Student: The target is an Archease domain-containing protein from Planctomycetota, possibly just one domain of it: MTRRIYRFDFPAHVDIKDVQASMVLALFAVESLYGRARIRLEAGQYIDREAKSCVIDADTEVGTDLARLFTGFLSREYGDDGFRVSSVETSVRHTSQPSSATNRQASTFCD

The starting binder is a nanobody: EVQLVESGGGQVETGGSLRLSCQASGSFSDALLRAWFRQRPGKEREFVATIARSGRTTTYGSSVKGRFTISRDNAKSTVYLQMNSLKPEDTAVYYCYAFTSDDDSWGQGTQVTVSS

This is the structural model for those sequences.
């Protein structure tokens, strides 16, 4: 089984905290469409502040919409050329590293 | 300690307008994200509008797009929600939200009631 992962990379001048705010907004927007329970199960994402990167698990309907909304917010803030987006398919049968976005979420919307 | 204070709610007829205000203080005065949410009777809290600190990015929920406008006044640390063409389904408690990356906060809410 393969999963589609969207990876976002940001240049040094971008403040990763503003990127985190855009992710928070995208998660709220997706929550309003699908409900809180589906977000917890299906909206995998992770922000690496040191690497200035983040990933979204786009293998679900919710994750795909999250990636689309987040990309839209980034484009409005930084322009289409202000960040890099790539897609990667990867195996999720087994991993020895905690690279899944759902295991490393730094923010919560549960209050 | 209260760091987000909403005002401007009330009762209005269908087709009318209201303007909500949310003033931030303390660590939330320079929040990275300001937003409005609402909770209709018996429903979960839902996204209404947001504005980034830069002012460059605004986004709206589909049910309010074209009718509501979010704006900010940085000198007053205040965001506004201009609500036009109000409908009975807009009846809700409206909450201001702010995010600083390290913390977030919600206002206490202001009631908006739209009568037919």
């Amino acid at each position: 089984m393969t999963r589609r992962i969207y990876r976002f990379d940001f240049p040094a001048h971008v403040d990763i905290k503003d990127v985190q705010a855009s992710m928070v907004l995208a998660l709220f927007a997706v929550e309003s469409l699908y409900g809180r329970a589906r977000i917890r199960l299906e909206a995998g994402q992770y922000i690496d502040r040191e690497a200035k990167s983040c990933v979204i698990d786009a293998d679900t309907e919710v994750g795909t919409d999250l990636a689309r909304l987040f990309t839209g917010f980034l484009s409005r803030e930084y322009g289409d050329d202000g960040f890099r987006v790539s897609s990667v398919e990867t195996s999720v049968r087994h991993t020895s590293q905690p690279s899944s976005a759902t295991n490393r979420q730094a923010s919560t919307f549960c209050d | 300690e209260v760091q987000l204070v909403e005002s401007g709610g009330g009762q209005v007829e269908t087709g009318g307008s209201l303007r909500l205000s949310c003033q931030a203080s303390g660590s939330f005065s320079d929040a990275l994200l300001r937003a409005w949410f609402r909770q209709r009777p018996g429903k979960e809290r839902e996204f209404v509008a947001t504005i980034a600190r830069s002012g460059r990015t605004t986004t709206y929920g589909s049910s309010v797009k074209g009718r509501f406008t979010i704006s900010r006044d940085n000198a007053k640390s205040t965001v506004y929600l201009q609500m036009n063409s109000l409908k009975p389904e807009d009846t809700a408690v409206y909450y201001c939200y702010a995010f600083t990356s390290d913390d977030d906060s919600w206002g206490q809410g202001t009631q908006v009631t739209v009568s037919s």

How does it sit?

Tutor: Mostly against target helices. Numbering each chain sequentially, without an antibody scheme, binder Phe37, Tyr97 and Trp106 gather around target Phe28, while binder Leu33, Phe47 and Thr50 meet target Leu25. In CDR2, Arg53 forms a salt bridge with target Asp18, and Ser54 and Thr57 hydrogen-bond to target Glu77. All structures and binding outcomes here are computational estimates, not measurements.

Student: The first mutant combines R56E and T57W in CDR2. Arg56 grazes target Arg76 and Glu77, while Thr57 rests on the former and bonds to the latter. Where does it land relative to the start?

Tutor: Far below it in the predictions, so the start remains the incumbent, our best design so far. No reliable pose emerges. A lost hydrogen bond, added bulk or repulsion from target Glu77 could each contribute.

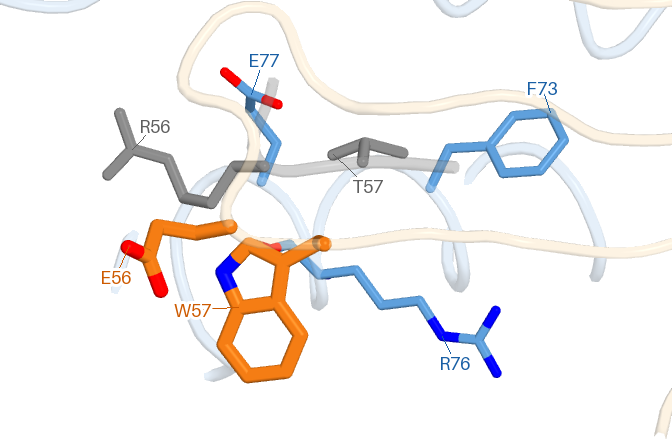
Binder T57W and R56E near target Phe73, Arg76 and Glu77, with old side chains gray, new ones orange and target residues blue. In every panel, a dashed line is a polar contact in that particular model; the description keeps to bonds found in a majority of the models.

Student: Tyr97 in CDR3 lies against target Phe28. What would you expect from Y97R?

Tutor: Expect weaker binding, likely. The mutant cannot be placed with confidence, but a charged, flexible chain is plausibly a poor replacement for a ring beside phenylalanine.

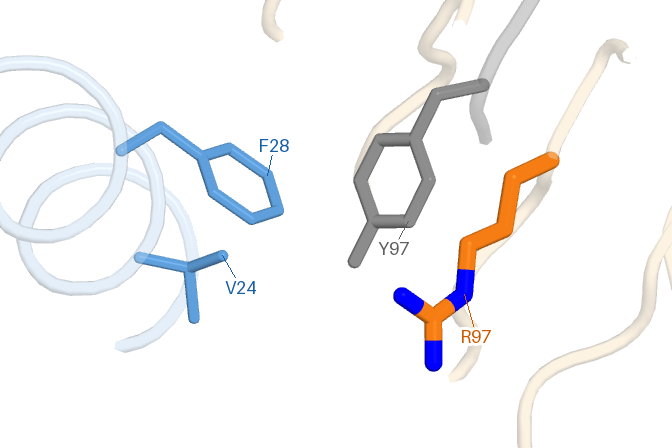
Binder Y97R with target Val24 and Phe28.

Student: Phe99 in CDR3 covers target Gln20, Ala21 and Val24. Does binding go down after F99N?

Tutor: Yes, predicted binding goes down. The pose is uncertain, though small, polar asparagine probably covers this largely nonpolar patch poorly.

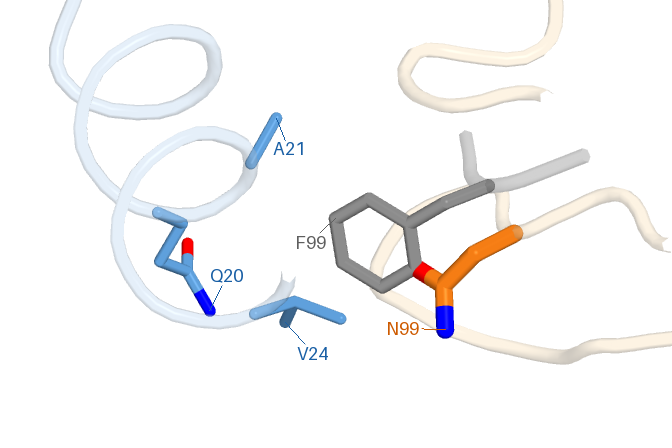
Binder F99N with target Gln20, Ala21 and Val24.

Student: In CDR2, Ser54 bonds to target Glu77, and Thr58 just brushes target Arg76. Where does S54N with T58D land?

Tutor: Below the incumbent, as computed, and without a dependable pose. Asparagine may spoil the geometry of serine's hydrogen bond, but the substitutions' effects cannot be separated.

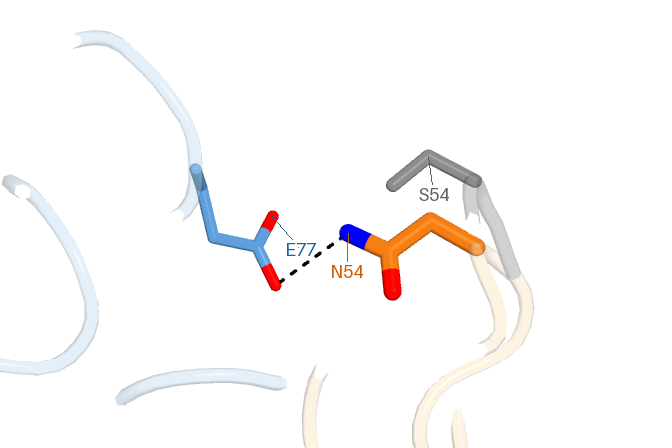
Binder S54N with target Glu77.

Student: Thr59 in CDR2 touches target Phe73, and binder Phe99 lies over target Gln20, Ala21 and Val24. What would you expect from T59W with F99W?

Tutor: Expect much stronger binding; this mutant becomes the incumbent. Trp59 reaches target Ala29 and Leu69 as well as Phe73, while Trp99 keeps the old partners. Binder Arg56 also gains a hydrogen bond to the backbone of target Glu77. The large rings probably bury more nonpolar surface, though this pair alone cannot apportion the credit.

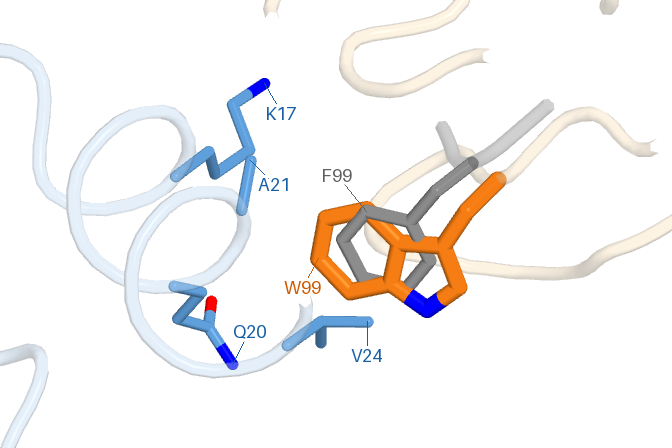
Binder F99W with target Lys17, Gln20, Ala21 and Val24.

Student: Binder Thr57 now touches target Leu25 and Phe73 and bonds to Glu77, while binder Tyr97 meets target Phe28. Does binding drop with T57Y and Y97I?

Tutor: Yes, it is predicted to drop sharply. No trustworthy pose results. Tyrosine may crowd threonine's site, and isoleucine removes an aromatic ring; either could hurt.

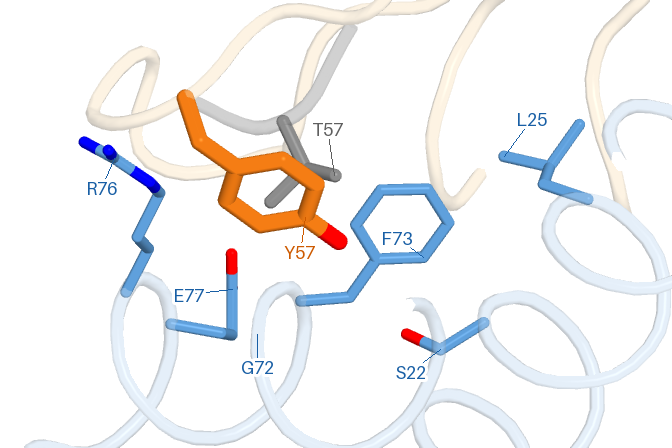
Binder T57Y among target residues including Leu25, Phe73, Arg76 and Glu77.

Student: Leu33 in CDR1 contacts target Val24, Leu25 and Phe28, and binder Trp99 covers target Gln20, Ala21 and Val24. Where does L33I with W99F land?

Tutor: Below the incumbent, by prediction. Ile33 meets target Ala21 and Leu25 only, Phe99 misses target Gln20, and binder Arg56 loses its bond to target Glu77. Coverage of the helix seems poorer, but neither substitution can be blamed alone.

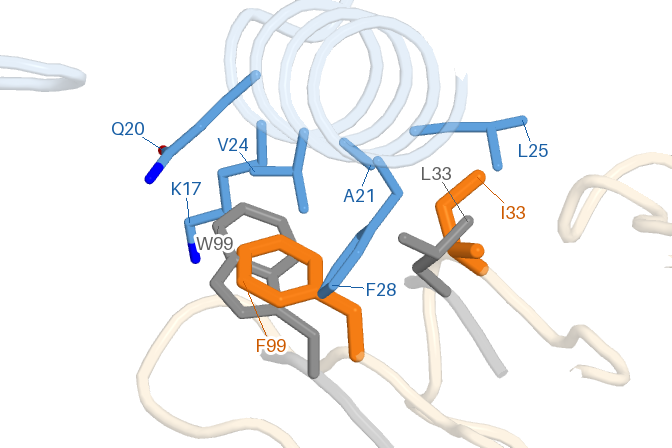
Binder W99F and L33I with target residues including Gln20, Ala21, Val24, Leu25 and Phe28.

Student: What would you expect from Y97I alone, replacing the ring against target Phe28?

Tutor: Expect much weaker binding. Ile97 still touches that phenylalanine, although binder Ser101 leaves target Lys17. Hydrophobic contact alone appears insufficient; tyrosine's flat shape may be what matters.

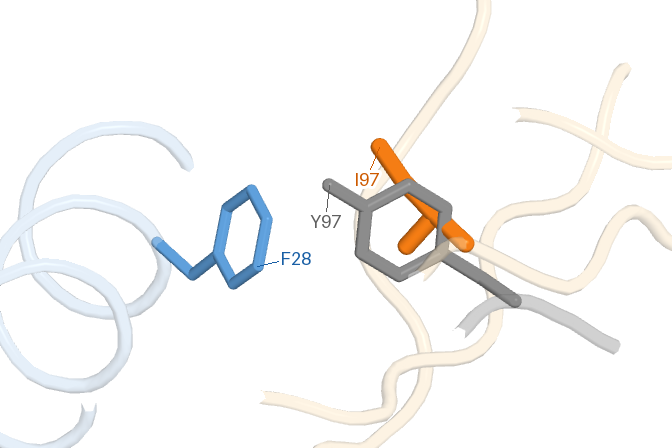
Binder Y97I with target Phe28.

Student: Does binding go down when Y97K replaces that same partner of target Phe28?

Tutor: Yes, modelled binding falls steeply. Lys97 finds no lasting contact, binder Leu33 loses target Phe28, and binder Trp99 loses target Gln20 and Ala21. The tyrosine may therefore help support the surrounding packing.

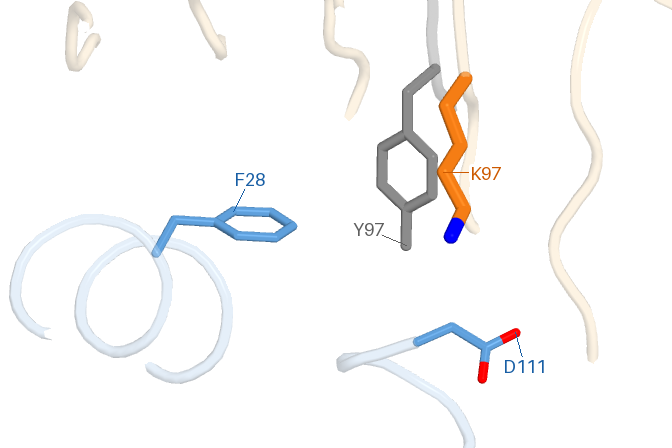
Binder Y97K with target Phe28 and Asp111.

Student: Leu32 in CDR1 leans on target Lys17. Where does L32Y land?

Tutor: Above the incumbent in the predictions, so it is carried forward. Tyr32 lies against target Asp15, Lys17 and Asp18 and hydrogen-bonds to Asp15. Target Arg49 also gains a backbone hydrogen bond with binder Ser101 and a salt bridge with binder Asp102. A ring with a hydroxyl probably suits this charged edge better than leucine does.

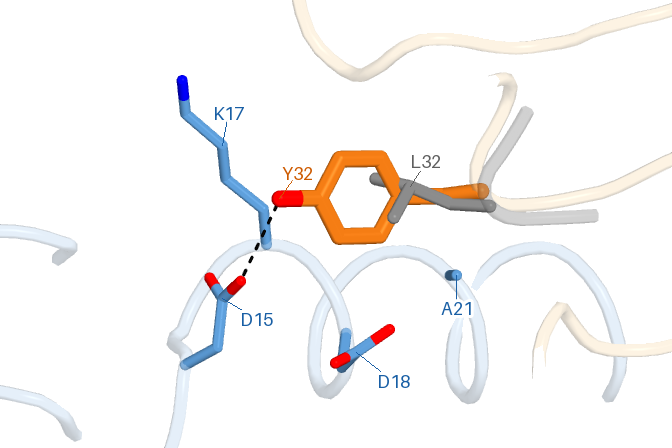
Binder L32Y with target Asp15, Lys17, Asp18 and Ala21.

Student: Thr50 in CDR2 now sits against target Leu25 and Phe28. What would you expect from T50H?

Tutor: Expect far weaker binding. His50 retains only target Leu25, and binder Leu33 and Phe47 also lose target Phe28. Other contacts shift, with binder Thr57 and Trp59 meeting target Arg76. The larger polar ring seems to disturb a closely fitted center.

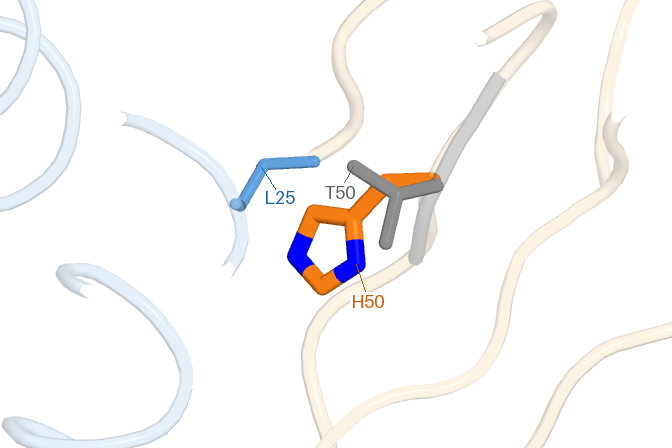
Binder T50H near target Leu25, with the old binder laid onto the new pose.

Student: Ser101 in CDR3 touches target Lys17 and makes that backbone bond with target Arg49. Does S101T lower binding?

Tutor: Yes, computed binding goes down. Thr101 keeps the lysine contact but loses the bond, perhaps because its branched side chain alters the loop's shape.

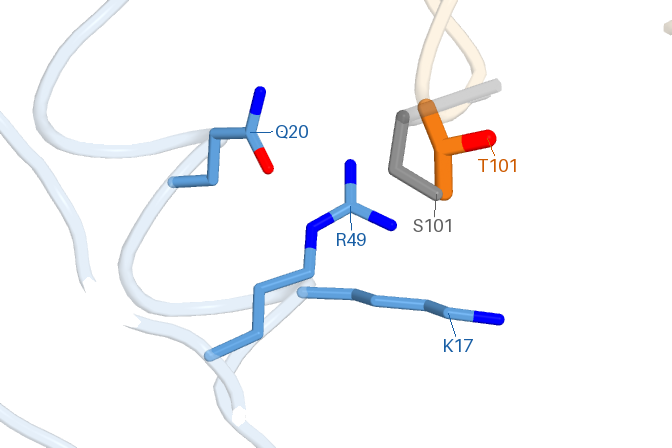
Binder S101T with target Lys17, Gln20 and Arg49.

Student: Binder Trp59 spans target Ala29, Leu69 and Phe73, and here hydrogen-bonds to target Ser32. Where does the reversion W59T land?

Tutor: Far below the incumbent, as modelled. Thr59 reaches only target Phe73, and binder Leu33 loses target Leu25. This isolates Trp59 as a contributor, probably because it fills space that threonine cannot. Trp99's separate share remains unknown.

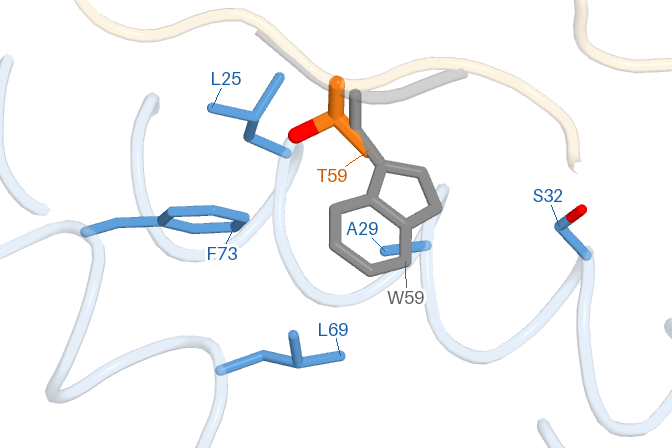
Binder W59T with target Leu25, Ala29, Ser32, Leu69 and Phe73.

Student: Binder Leu33 contacts target Val24, Leu25 and Phe28, and Asp102 in CDR3 pairs with target Arg49. What would you expect from L33P with D102S?

Tutor: Expect a large loss of binding. Pro33 meets target Ala21 and Leu25, Ser102 has no stable partner, and binder Tyr32 loses target Asp15 and Asp18. Proline may distort CDR1, but the missing salt bridge could matter too.

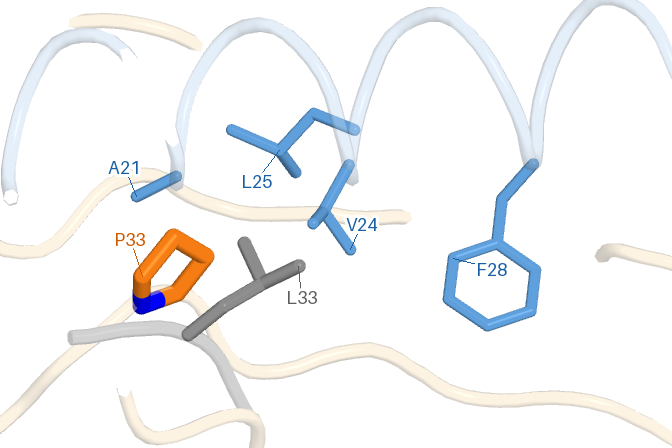
Binder L33P with target Ala21, Val24, Leu25 and Phe28.

Student: Y97D puts an acid where tyrosine meets target Phe28. Does binding go down?

Tutor: Yes, it is predicted to weaken. Asp97 touches target Phe109 instead, binder Leu33 loses target Phe28, and binder Ser101 loses its bond to target Arg49. Losing the ring is again the likely cause, though the contacts do not explain why aspartate costs less than isoleucine.

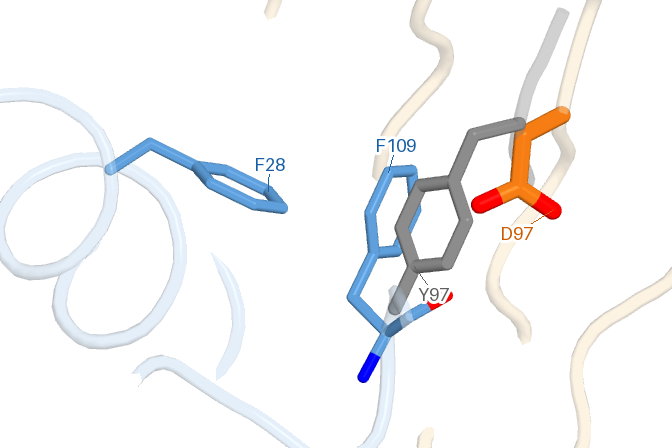
Binder Y97D with target Phe28 and Phe109.

Student: Ala52 in CDR2 scarcely reaches target Leu25 and Glu77. Where does A52L land?

Tutor: Above the incumbent, by prediction, and it is kept. Leu52 nestles against target Ala21, Ser22, Leu25 and Glu77. Binder Leu33 adds target Ala21, binder Thr57 trades target Leu25 for Arg76, and binder Thr58 gains a backbone hydrogen bond with that arginine. Leucine probably fills a gap that alanine leaves open.

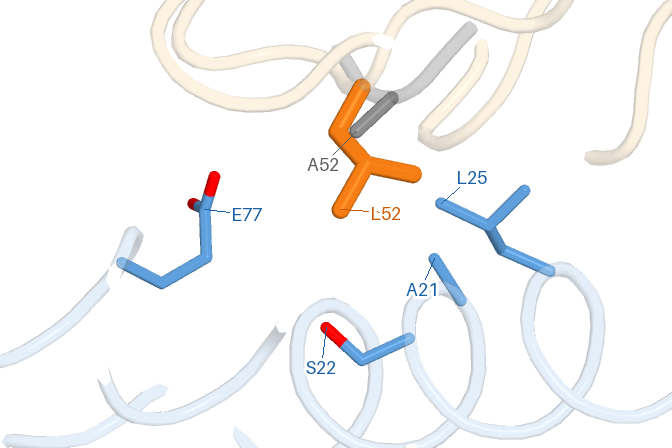
Binder A52L with target Ala21, Ser22, Leu25 and Glu77.

Student: Which design is best overall?

Tutor: The one carrying L32Y, A52L, T59W and F99W, which has a confidently modelled interface and is predicted to bind far better than the start: EVQLVESGGGQVETGGSLRLSCQASGSFSDAYLRAWFRQRPGKEREFVATILRSGRTTWYGSSVKGRFTISRDNAKSTVYLQMNSLKPEDTAVYYCYAWTSDDDSWGQGTQVTVSS

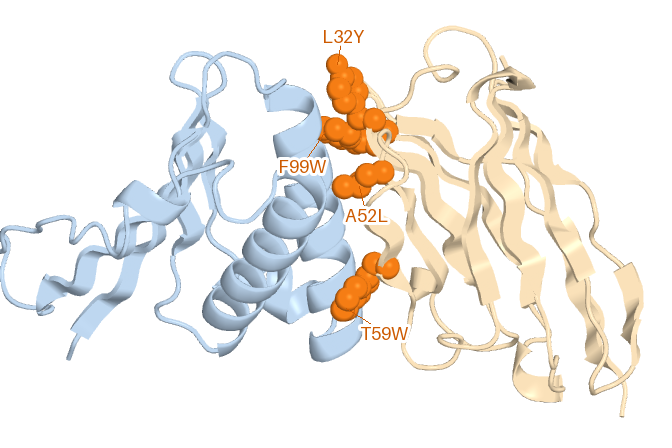
The final complex, with the target pale blue, the binder pale orange and side chains that differ from the start as orange spheres.

Student: What does this target want from a binder?

Tutor: The predictions favor close nonpolar packing over target Ala21, Val24, Leu25 and Phe28, extending to Leu69 and Phe73. On the binder, that means tryptophan at 59, leucine at 52 and tyrosine at 97, with framework Phe37 and Phe47 also against target Phe28. They favor an aromatic ring at 99 and probably leucine at 33, although Leu33 is only ever changed alongside another residue.

Around that center they favor polar partners: binder Tyr32 and Arg53 for target Asp15 and Asp18, binder Ser54, Arg56 and Thr57 for target Glu77, and binder Ser101 for target Arg49.

They disfavor charged residues or isoleucine at binder position 97, asparagine at 99, histidine at 50 and threonine at 101. Paired substitutions also caution, less firmly, against large rings at 57 and proline at 33. Extra bulk appears to help where there is unfilled space or more surface within reach, and to hurt where a small residue already fits.